Student: The target is a GTP-binding protein from Gammaproteobacteria, and the binder is a nanobody. Residues are numbered by position along each chain as shown.
Target sequence: MAKIPREYLQKRECLGGLVVLMDIRHPLKDLDQQMIEWAVSADLPVMLLLTKADKLSQSARSKQVKMVREAILPFQGDIQVEAFSAQNKIGIDKLAAKLDSWFAPLFV
Starting nanobody: EVQLVESGGGVVQPGGSLRLSCVASRIISSSNIMAWYRQTPGNQRDWLATIFGNGLKKYADSVKGRFTVSRDNAKNTVYLQMNSLRPEDTALYYCRDINNDYWGQGTLVTVSS

A model of the two together, with the target as the first chain:
Amino acid sequence: MAKIPREYLQKRECLGGLVVLMDIRHPLKDLDQQMIEWAVSADLPVMLLLTKADKLSQSARSKQVKMVREAILPFQGDIQVEAFSAQNKIGIDKLAAKLDSWFAPLFV
Amino acid sequence: EVQLVESGGGVVQPGGSLRLSCVASRIISSSNIMAWYRQTPGNQRDWLATIFGNGLKKYADSVKGRFTVSRDNAKNTVYLQMNSLRPEDTALYYCRDINNDYWGQGTLVTVSS
Repeated sequence: MAKIPREYLQKRECLGGLVVLMDIRHPLKDLDQQMIEWAVSADLPVMLLLTKADKLSQSARSKQVKMVREAILPFQGDIQVEAFSAQNKIGIDKLAAKLDSWFAPLFV
Repeated sequence: EVQLVESGGGVVQPGGSLRLSCVASRIISSSNIMAWYRQTPGNQRDWLATIFGNGLKKYADSVKGRFTVSRDNAKNTVYLQMNSLRPEDTALYYCRDINNDYWGQGTLVTVSS
């Protein structure tokens, strides 16, 4: 990841969680790790989206998802990991469900 | 291809200390997540310690307080300092570059009186 988008780092009073995007072929770069640690320390739920999942076969995709899930276990935070491709609609339903879960308490 | 080579294993008495090294054959990004595992015959590899690119360190409960992971990026090396060793720490120890899923060949640690 060459640059952190400012939208990731914006703090908002109603923020329900953090979505971290990383390329499925090169996940968990230094800035990704810093964002995960920071969000967990801030007690925010985190969703990691492994983007460009359509660039990998199904077996390679599954291997990368498993590797990231194992790597982030030491953070002990509320972290969900999913493969994602907007072009092929991979992971879109899971992203939508996670976002809904973050905002459901705000609508009570 | 990157090769990871562990060294520093050996035989030590209970209560003793060993320092394991893991040297990569090519430069690995300082942001790569490096970890140590161990394995006894017939069992799965157990996670022990992870060092993240920002220097954050995490440990399994079984080794917390006794083992310390560190890295020297200039030497392309990751270390595991093992103190207060117990017979149950006897295992083949592996390092792993998690980002690329590279594993070393392992170095044997035997803790016996």
Every structure and outcome here is computed, not measured, so whether any design truly binds is unknown. The first mutant has glutamate in place of Ile33 and alanine in place of Leu56. In the parent, Ile33 packs on the target's Leu28 and Gln33, and Leu56 on its Glu37 and Phe75. What happens?

Tutor: This mutant comes out behind in the prediction, so the parent stays. The model finds no reliable placement for either new side chain. Glutamate probably puts a charge where a greasy residue sat against Leu28, though the alanine came along too.

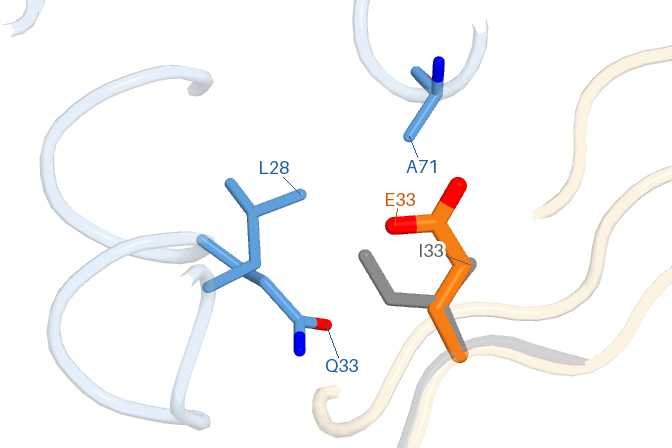
Glutamate in place of Ile33, laid onto the earlier pose, near the target's Leu28, Gln33 and Ala71; old side chain gray, new one orange, target residues blue. Here and below, any dashes link polar atoms that lie close in one sampled model; some don't hold up in repeat predictions, and the text doesn't count them.

Student: Next, tryptophan in place of Phe52 and phenylalanine in place of Leu56. Phe52 packs on the target's Gln33 and Phe75, and Leu56 on Glu37 and Phe75. How does this pair do?

Tutor: It is predicted to weaken binding, and the parent is kept. The new contacts can't be read with confidence. Both side chains are bulkier than the ones they replace, so crowding is a possible cause.

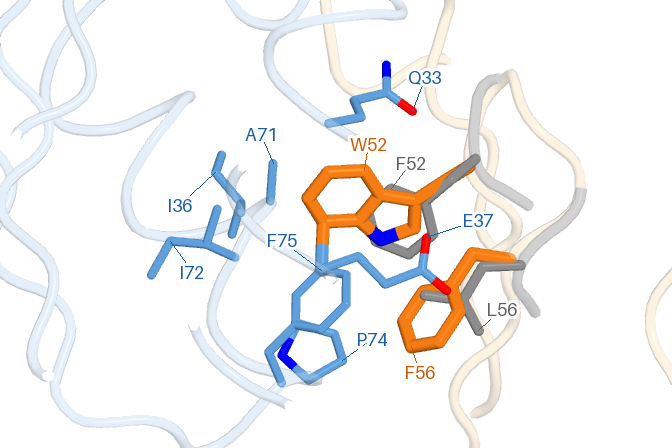
Tryptophan in place of Phe52 and phenylalanine in place of Leu56, near the target's Gln33, Glu37, Pro74 and Phe75.

Student: Now aspartate in place of Ser31 and histidine in place of Gly53. Ser31 packs on the target's Asp30, and its backbone hydrogen-bonds to Gln33, as does the backbone of Gly53. What is the outcome?

Tutor: The substitutions are predicted to be beneficial, and both carry forward into the new parent. Oddly, Asp31 makes no steady contact, and His53 only grazes the target around Leu28 to Asp30 and Gln33. The gains lie nearby: the binder's Asn54 now hydrogen-bonds to Asp30 and Gln33, and its Lys58 forms a salt bridge with Glu37. That charge pair may help, but the contacts don't show how the substitutions bring it about.

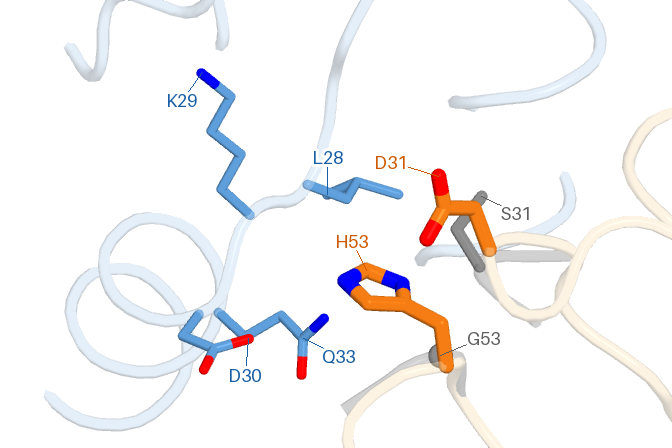
Aspartate in place of Ser31 and histidine in place of Gly53, with the old binder laid onto the new pose, near the target's Leu28, Lys29, Asp30 and Gln33.

Student: On that parent, lysine replaces Asn54, arginine replaces Leu56 and valine replaces Asn99. Asn54 hydrogen-bonds to the target's Asp30 and Gln33, Leu56 packs on Gln33 and Phe75, and Asn99 packs on Met67. Where does this mutant land?

Tutor: Far behind in the prediction, so none of the three is kept. The model offers no trustworthy view of the new side chains, and nothing in the contacts singles out a culprit.

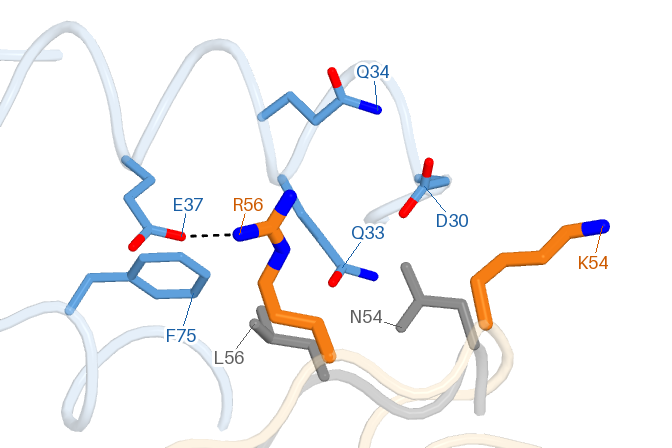
Lysine in place of Asn54 and arginine in place of Leu56, near the target's Asp30, Gln33, Glu37 and Phe75.

Student: Then methionine in place of Phe52, leucine in place of Lys58 and histidine in place of Arg96. Phe52 packs on the target's Gln33 and Phe75. Lys58 pairs with Glu37 and packs on Pro74 and Phe75, while Arg96 has a salt bridge with Glu70. What is predicted?

Tutor: A large loss: the trio is expected to reduce affinity sharply, and the parent stands. The new pose is too uncertain to interpret. Leucine has no charge and histidine is mostly neutral, so both salt bridges are probably lost or weakened.

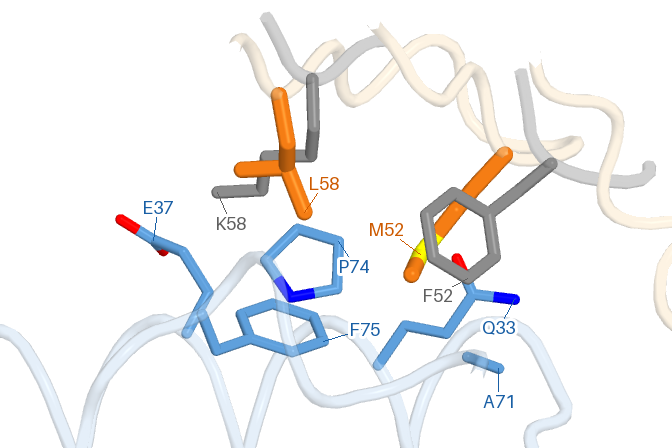
Methionine in place of Phe52 and leucine in place of Lys58, near the target's Gln33, Glu37, Pro74 and Phe75.

Student: Here histidine replaces Asn54, phenylalanine replaces Leu56 and arginine replaces Asn99. The old residues touch Asp30 and Gln33, Gln33 and Phe75, and Met67 of the target, respectively. Does the prediction move?

Tutor: It moves down: the mutant is predicted to diminish binding, and the parent remains. This time the contacts are readable. His54 hydrogen-bonds to Asp30 and Glu37, Phe56 packs on Glu37 and Phe75, and the Arg99 side chain hydrogen-bonds to the backbone of Pro27. But the pose shifts, and the binder's Lys58 loses its salt bridge with Glu37, which plausibly costs more than the new contacts return.

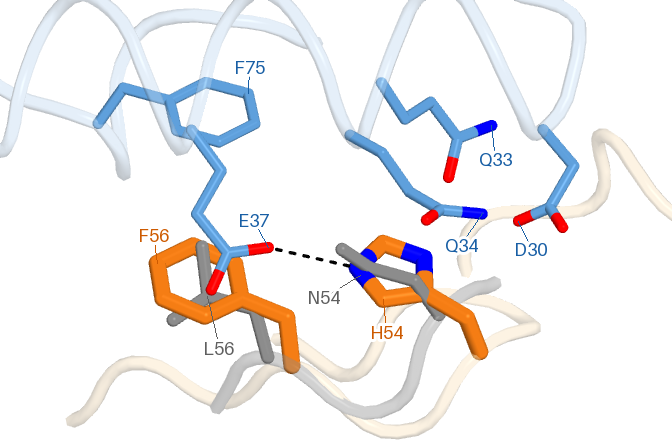
Histidine in place of Asn54 and phenylalanine in place of Leu56, with the old binder laid onto the new pose, near the target's Asp30, Gln33, Glu37 and Phe75.

Student: Another trio: tryptophan in place of Asn54, lysine in place of Leu56 and arginine in place of Lys58. Asn54 hydrogen-bonds to the target's Asp30 and Gln33, Leu56 packs on Gln33 and Phe75, and Lys58 pairs with Glu37. How does it fare?

Tutor: It is predicted to be strongly deleterious, leaving the parent unchanged. Arginine keeps the positive charge at position 58, so charge alone doesn't account for the drop. With no dependable pose, the cause stays open.

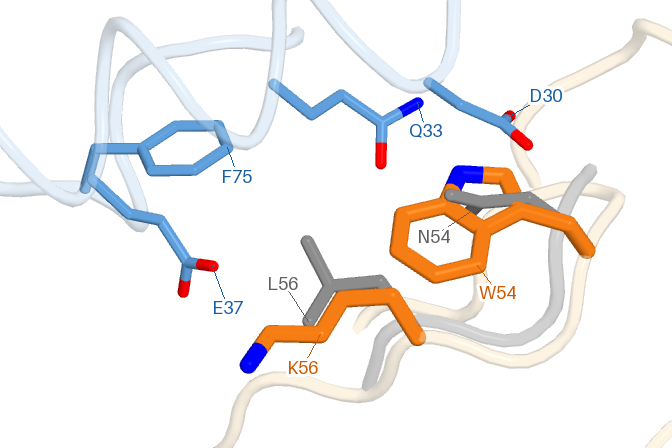
Tryptophan in place of Asn54 and lysine in place of Leu56, laid onto the earlier pose, near the target's Asp30, Gln33, Glu37 and Phe75.

Student: Next come asparagine in place of Thr50, serine in place of Phe52 and valine in place of Ile98. Thr50 only brushes the target's Pro74, Phe52 packs on Gln33 and Phe75, and Ile98 packs on Ala71. What follows?

Tutor: The mutant falls well behind in the prediction, and the parent holds. No new contact can be assigned. Serine is small and polar, so it likely cannot replace the packing of Phe52, though the other two changes may contribute.

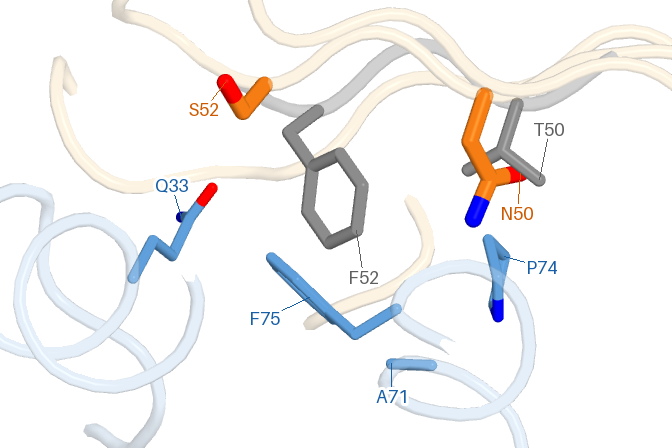
Serine in place of Phe52 and asparagine in place of Thr50, near the target's Gln33, Ala71, Pro74 and Phe75.

Student: Try leucine in place of Thr50, serine in place of Lys58 and histidine in place of Arg96. Thr50 brushes the target's Pro74, Lys58 pairs with Glu37, and Arg96 pairs with Glu70. What does the model say?

Tutor: Binding is predicted to weaken greatly, and the parent is retained. The interface is again unresolved. Serine carries no charge to offer Glu37, a likely part of the loss.

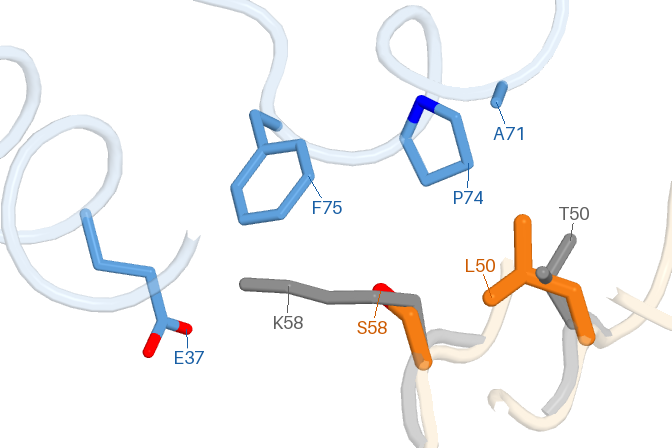
Serine in place of Lys58 and leucine in place of Thr50, laid onto the earlier pose, near the target's Glu37, Ala71, Pro74 and Phe75.

Student: Now just two: leucine in place of Phe52, which packs on the target's Gln33 and Phe75, and lysine in place of Asn54, which hydrogen-bonds to Asp30 and Gln33. The result?

Tutor: Affinity is expected to drop by a wide margin, so neither is adopted. The placement is unclear here too. Leucine is greasy but lacks an aromatic ring, which may matter beside Phe75; the lysine could equally be at fault.

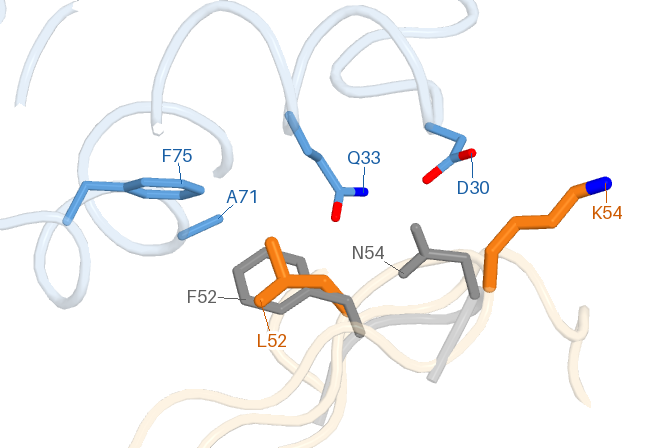
Leucine in place of Phe52 and lysine in place of Asn54, near the target's Asp30, Gln33, Ala71 and Phe75.

Student: This mutant has serine in place of His53, tyrosine in place of Asn54 and phenylalanine in place of Ile98. His53 grazes the target from Leu28 to Asp30 and at Gln33, Asn54 hydrogen-bonds to Asp30 and Gln33, and Ile98 packs on Ala71. How does it compare?

Tutor: It comes out ahead in the prediction, and all three substitutions enter the new parent. Ser53 hydrogen-bonds to Asp30 and Gln33. Tyr54 packs on Gln33 and Gln34, and its side chain hydrogen-bonds to the backbone of Gln33. Phe98 reaches Met67 and Glu70 as well as Ala71. The larger greasy surface at 98 probably helps, but the three aren't separated.

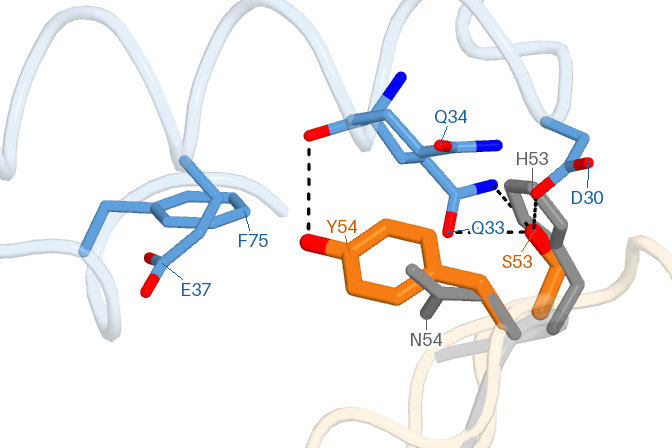
Tyrosine in place of Asn54 and serine in place of His53, with the old binder laid onto the new pose, near the target's Asp30, Gln33, Gln34 and Glu37.

Student: From there, aspartate replaces Ser53, threonine replaces Lys58 and histidine replaces Phe98. Ser53 hydrogen-bonds to the target's Asp30 and Gln33, Lys58 pairs with Glu37 and packs on Pro74, and Phe98 packs on Met67, Glu70 and Ala71. What is the verdict?

Tutor: The set is predicted to be severely deleterious, and the parent survives intact. The new contacts are not defined. Threonine cannot form a charge pair with Glu37, one plausible reason among three changes.

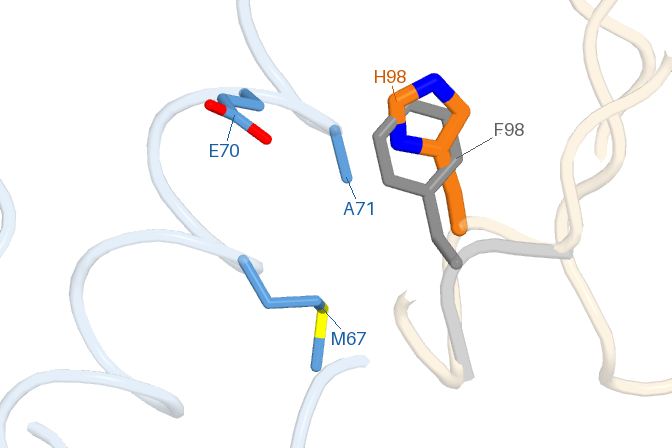
Histidine in place of Phe98, laid onto the earlier pose, near the target's Met67, Glu70 and Ala71.

Student: A milder-looking pair: asparagine in place of Ser53, which hydrogen-bonds to the target's Asp30 and Gln33, and lysine in place of Arg96, which pairs with Glu70. What changes?

Tutor: A good deal: binding is predicted to fall steeply, and the parent stays. Asn53 still hydrogen-bonds to Asp30, and its backbone to Gln33. Lys96, however, only skims Glu70, and the binder's Asp101 stops packing on the target's Lys63. The weakened charge pair at Glu70 is the likelier cause, though not an isolated one.

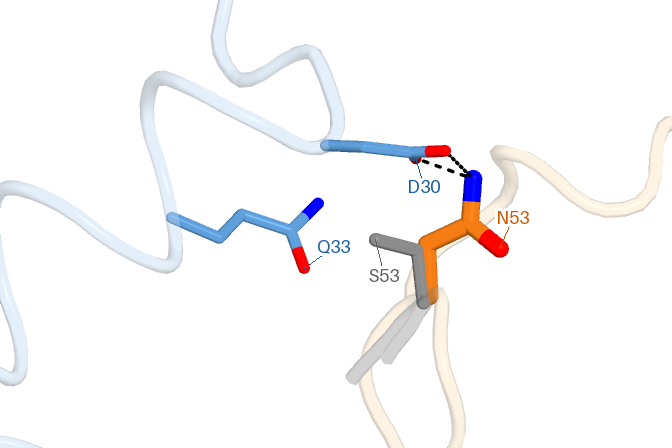
Asparagine in place of Ser53, near the target's Asp30 and Gln33.

Student: Then tryptophan in place of Tyr54, lysine in place of Phe98 and tryptophan in place of Asp101. Tyr54 packs on the target's Gln33 and Gln34 and hydrogen-bonds to the Gln33 backbone, Phe98 packs on Met67, Glu70 and Ala71, and Asp101 has a salt bridge with Lys63. Which way does it go?

Tutor: Far behind the parent in the prediction, so nothing carries over. Trp54 packs on Gln33, Gln34 and Glu37 but loses the hydrogen bond. The Lys98 side chain hydrogen-bonds to the backbone of Pro27 and Leu28, keeping only Met67 from the old packing. Trp101 still packs on Lys63, yet it has no charge for a salt bridge, which likely hurts.

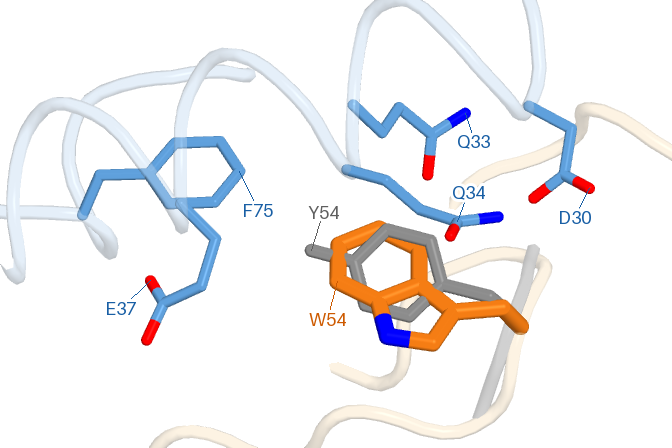
Tryptophan in place of Tyr54, near the target's Gln33, Gln34, Glu37 and Phe75.

Student: Now arginine in place of Leu56, leucine in place of Lys58 and glutamine in place of Asn99. Leu56 packs on the target's Glu37 and Phe75, Lys58 pairs with Glu37 and packs on Pro74, and Asn99 just grazes Pro27 and Leu28. What is expected?

Tutor: The trio is expected to enhance affinity, and all three join the new parent. Arg56 takes over the salt bridge with Glu37, Leu58 packs on Pro74 and Phe75, and the Gln99 side chain hydrogen-bonds to the backbone of Leu28. Tyr54 also gains a hydrogen bond to Glu37. It seems the charge has moved from 58 to 56, leaving 58 free for greasy packing.

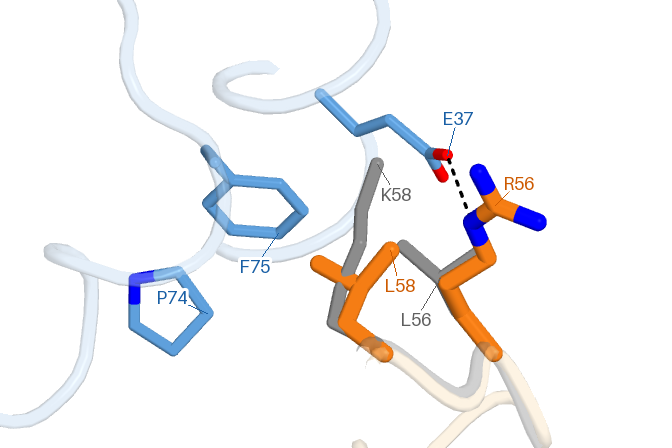
Leucine in place of Lys58 and arginine in place of Leu56, near the target's Glu37, Pro74 and Phe75.

Student: Next, valine in place of Thr50, leucine in place of Phe98 and isoleucine in place of Gln99. Thr50 brushes the target's Pro74, Phe98 packs on Met67, Glu70 and Ala71, and Gln99 hydrogen-bonds to the Leu28 backbone. And this one?

Tutor: It is predicted to weaken binding heavily, and the parent is unchanged. No confident contacts emerge. Isoleucine's side chain cannot hydrogen-bond to Leu28, a probable cost, but the other changes are mixed in.

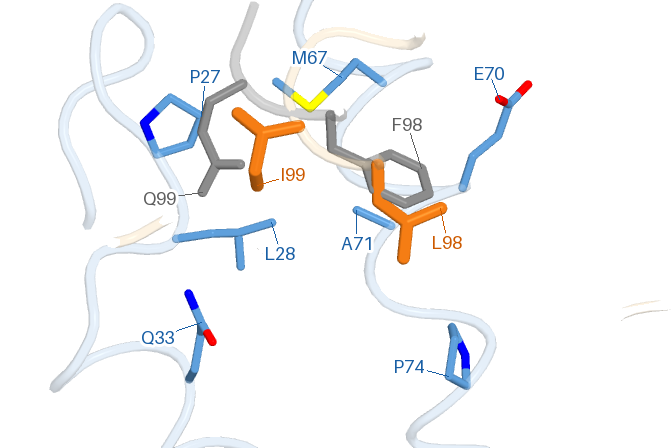
Leucine in place of Phe98 and isoleucine in place of Gln99, near the target's Leu28, Met67, Glu70 and Ala71.

Student: So which design is the overall best?

Tutor: The parent carrying Arg56, Leu58 and Gln99, along with the earlier gains Asp31, Ser53, Tyr54 and Phe98. It is predicted to bind much more strongly than the start.
Best design: EVQLVESGGGVVQPGGSLRLSCVASRIISSDNIMAWYRQTPGNQRDWLATIFSYGRKLYADSVKGRFTVSRDNAKNTVYLQMNSLRPEDTALYYCRDFQNDYWGQGTLVTVSS

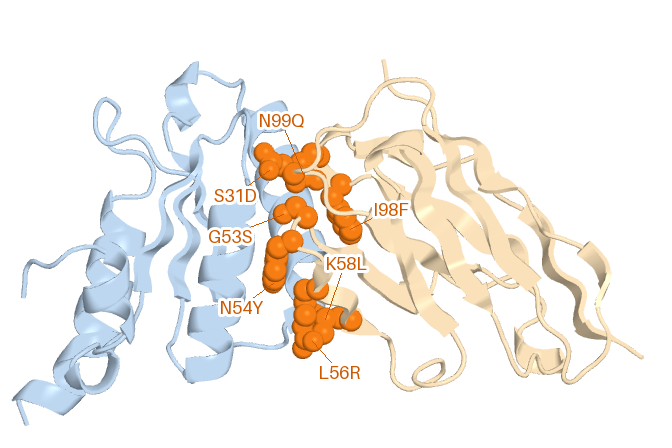
The whole complex of the best design, target pale blue and nanobody pale orange, with side chains that differ from the start as orange spheres.

Student: What does this target want from a binder?

Tutor: The predictions favor charge pairs at the edges and greasy packing between them. Arg96 faces the target's Glu70, and both histidine and lysine there come out behind, always in company. Asp101 suits Lys63. Glu37 wants a positive partner: Arg56 with Leu58 does best, but the two were tried together only alongside Gln99, and each fell behind in other combinations.

For packing, keep Phe52 against Gln33 and Phe75, since larger, smaller and non-aromatic replacements all lose ground. Favor Phe98 over Met67 and Ala71, and Ile33 beside Leu28. Near Asp30 and Gln33, small, polar Ser53 and aromatic, hydrogen-bonding Tyr54 look best, and Gln99 can reach the Leu28 backbone.

Avoid a charge at 33, uncharged residues at 96 or 101, and tryptophan at 54. Leave Thr50 alone too: every replacement lost, though its contact is slight and the reason unclear. Most of these changes came in groups, so treat each single-position lesson as a lead, not a proof.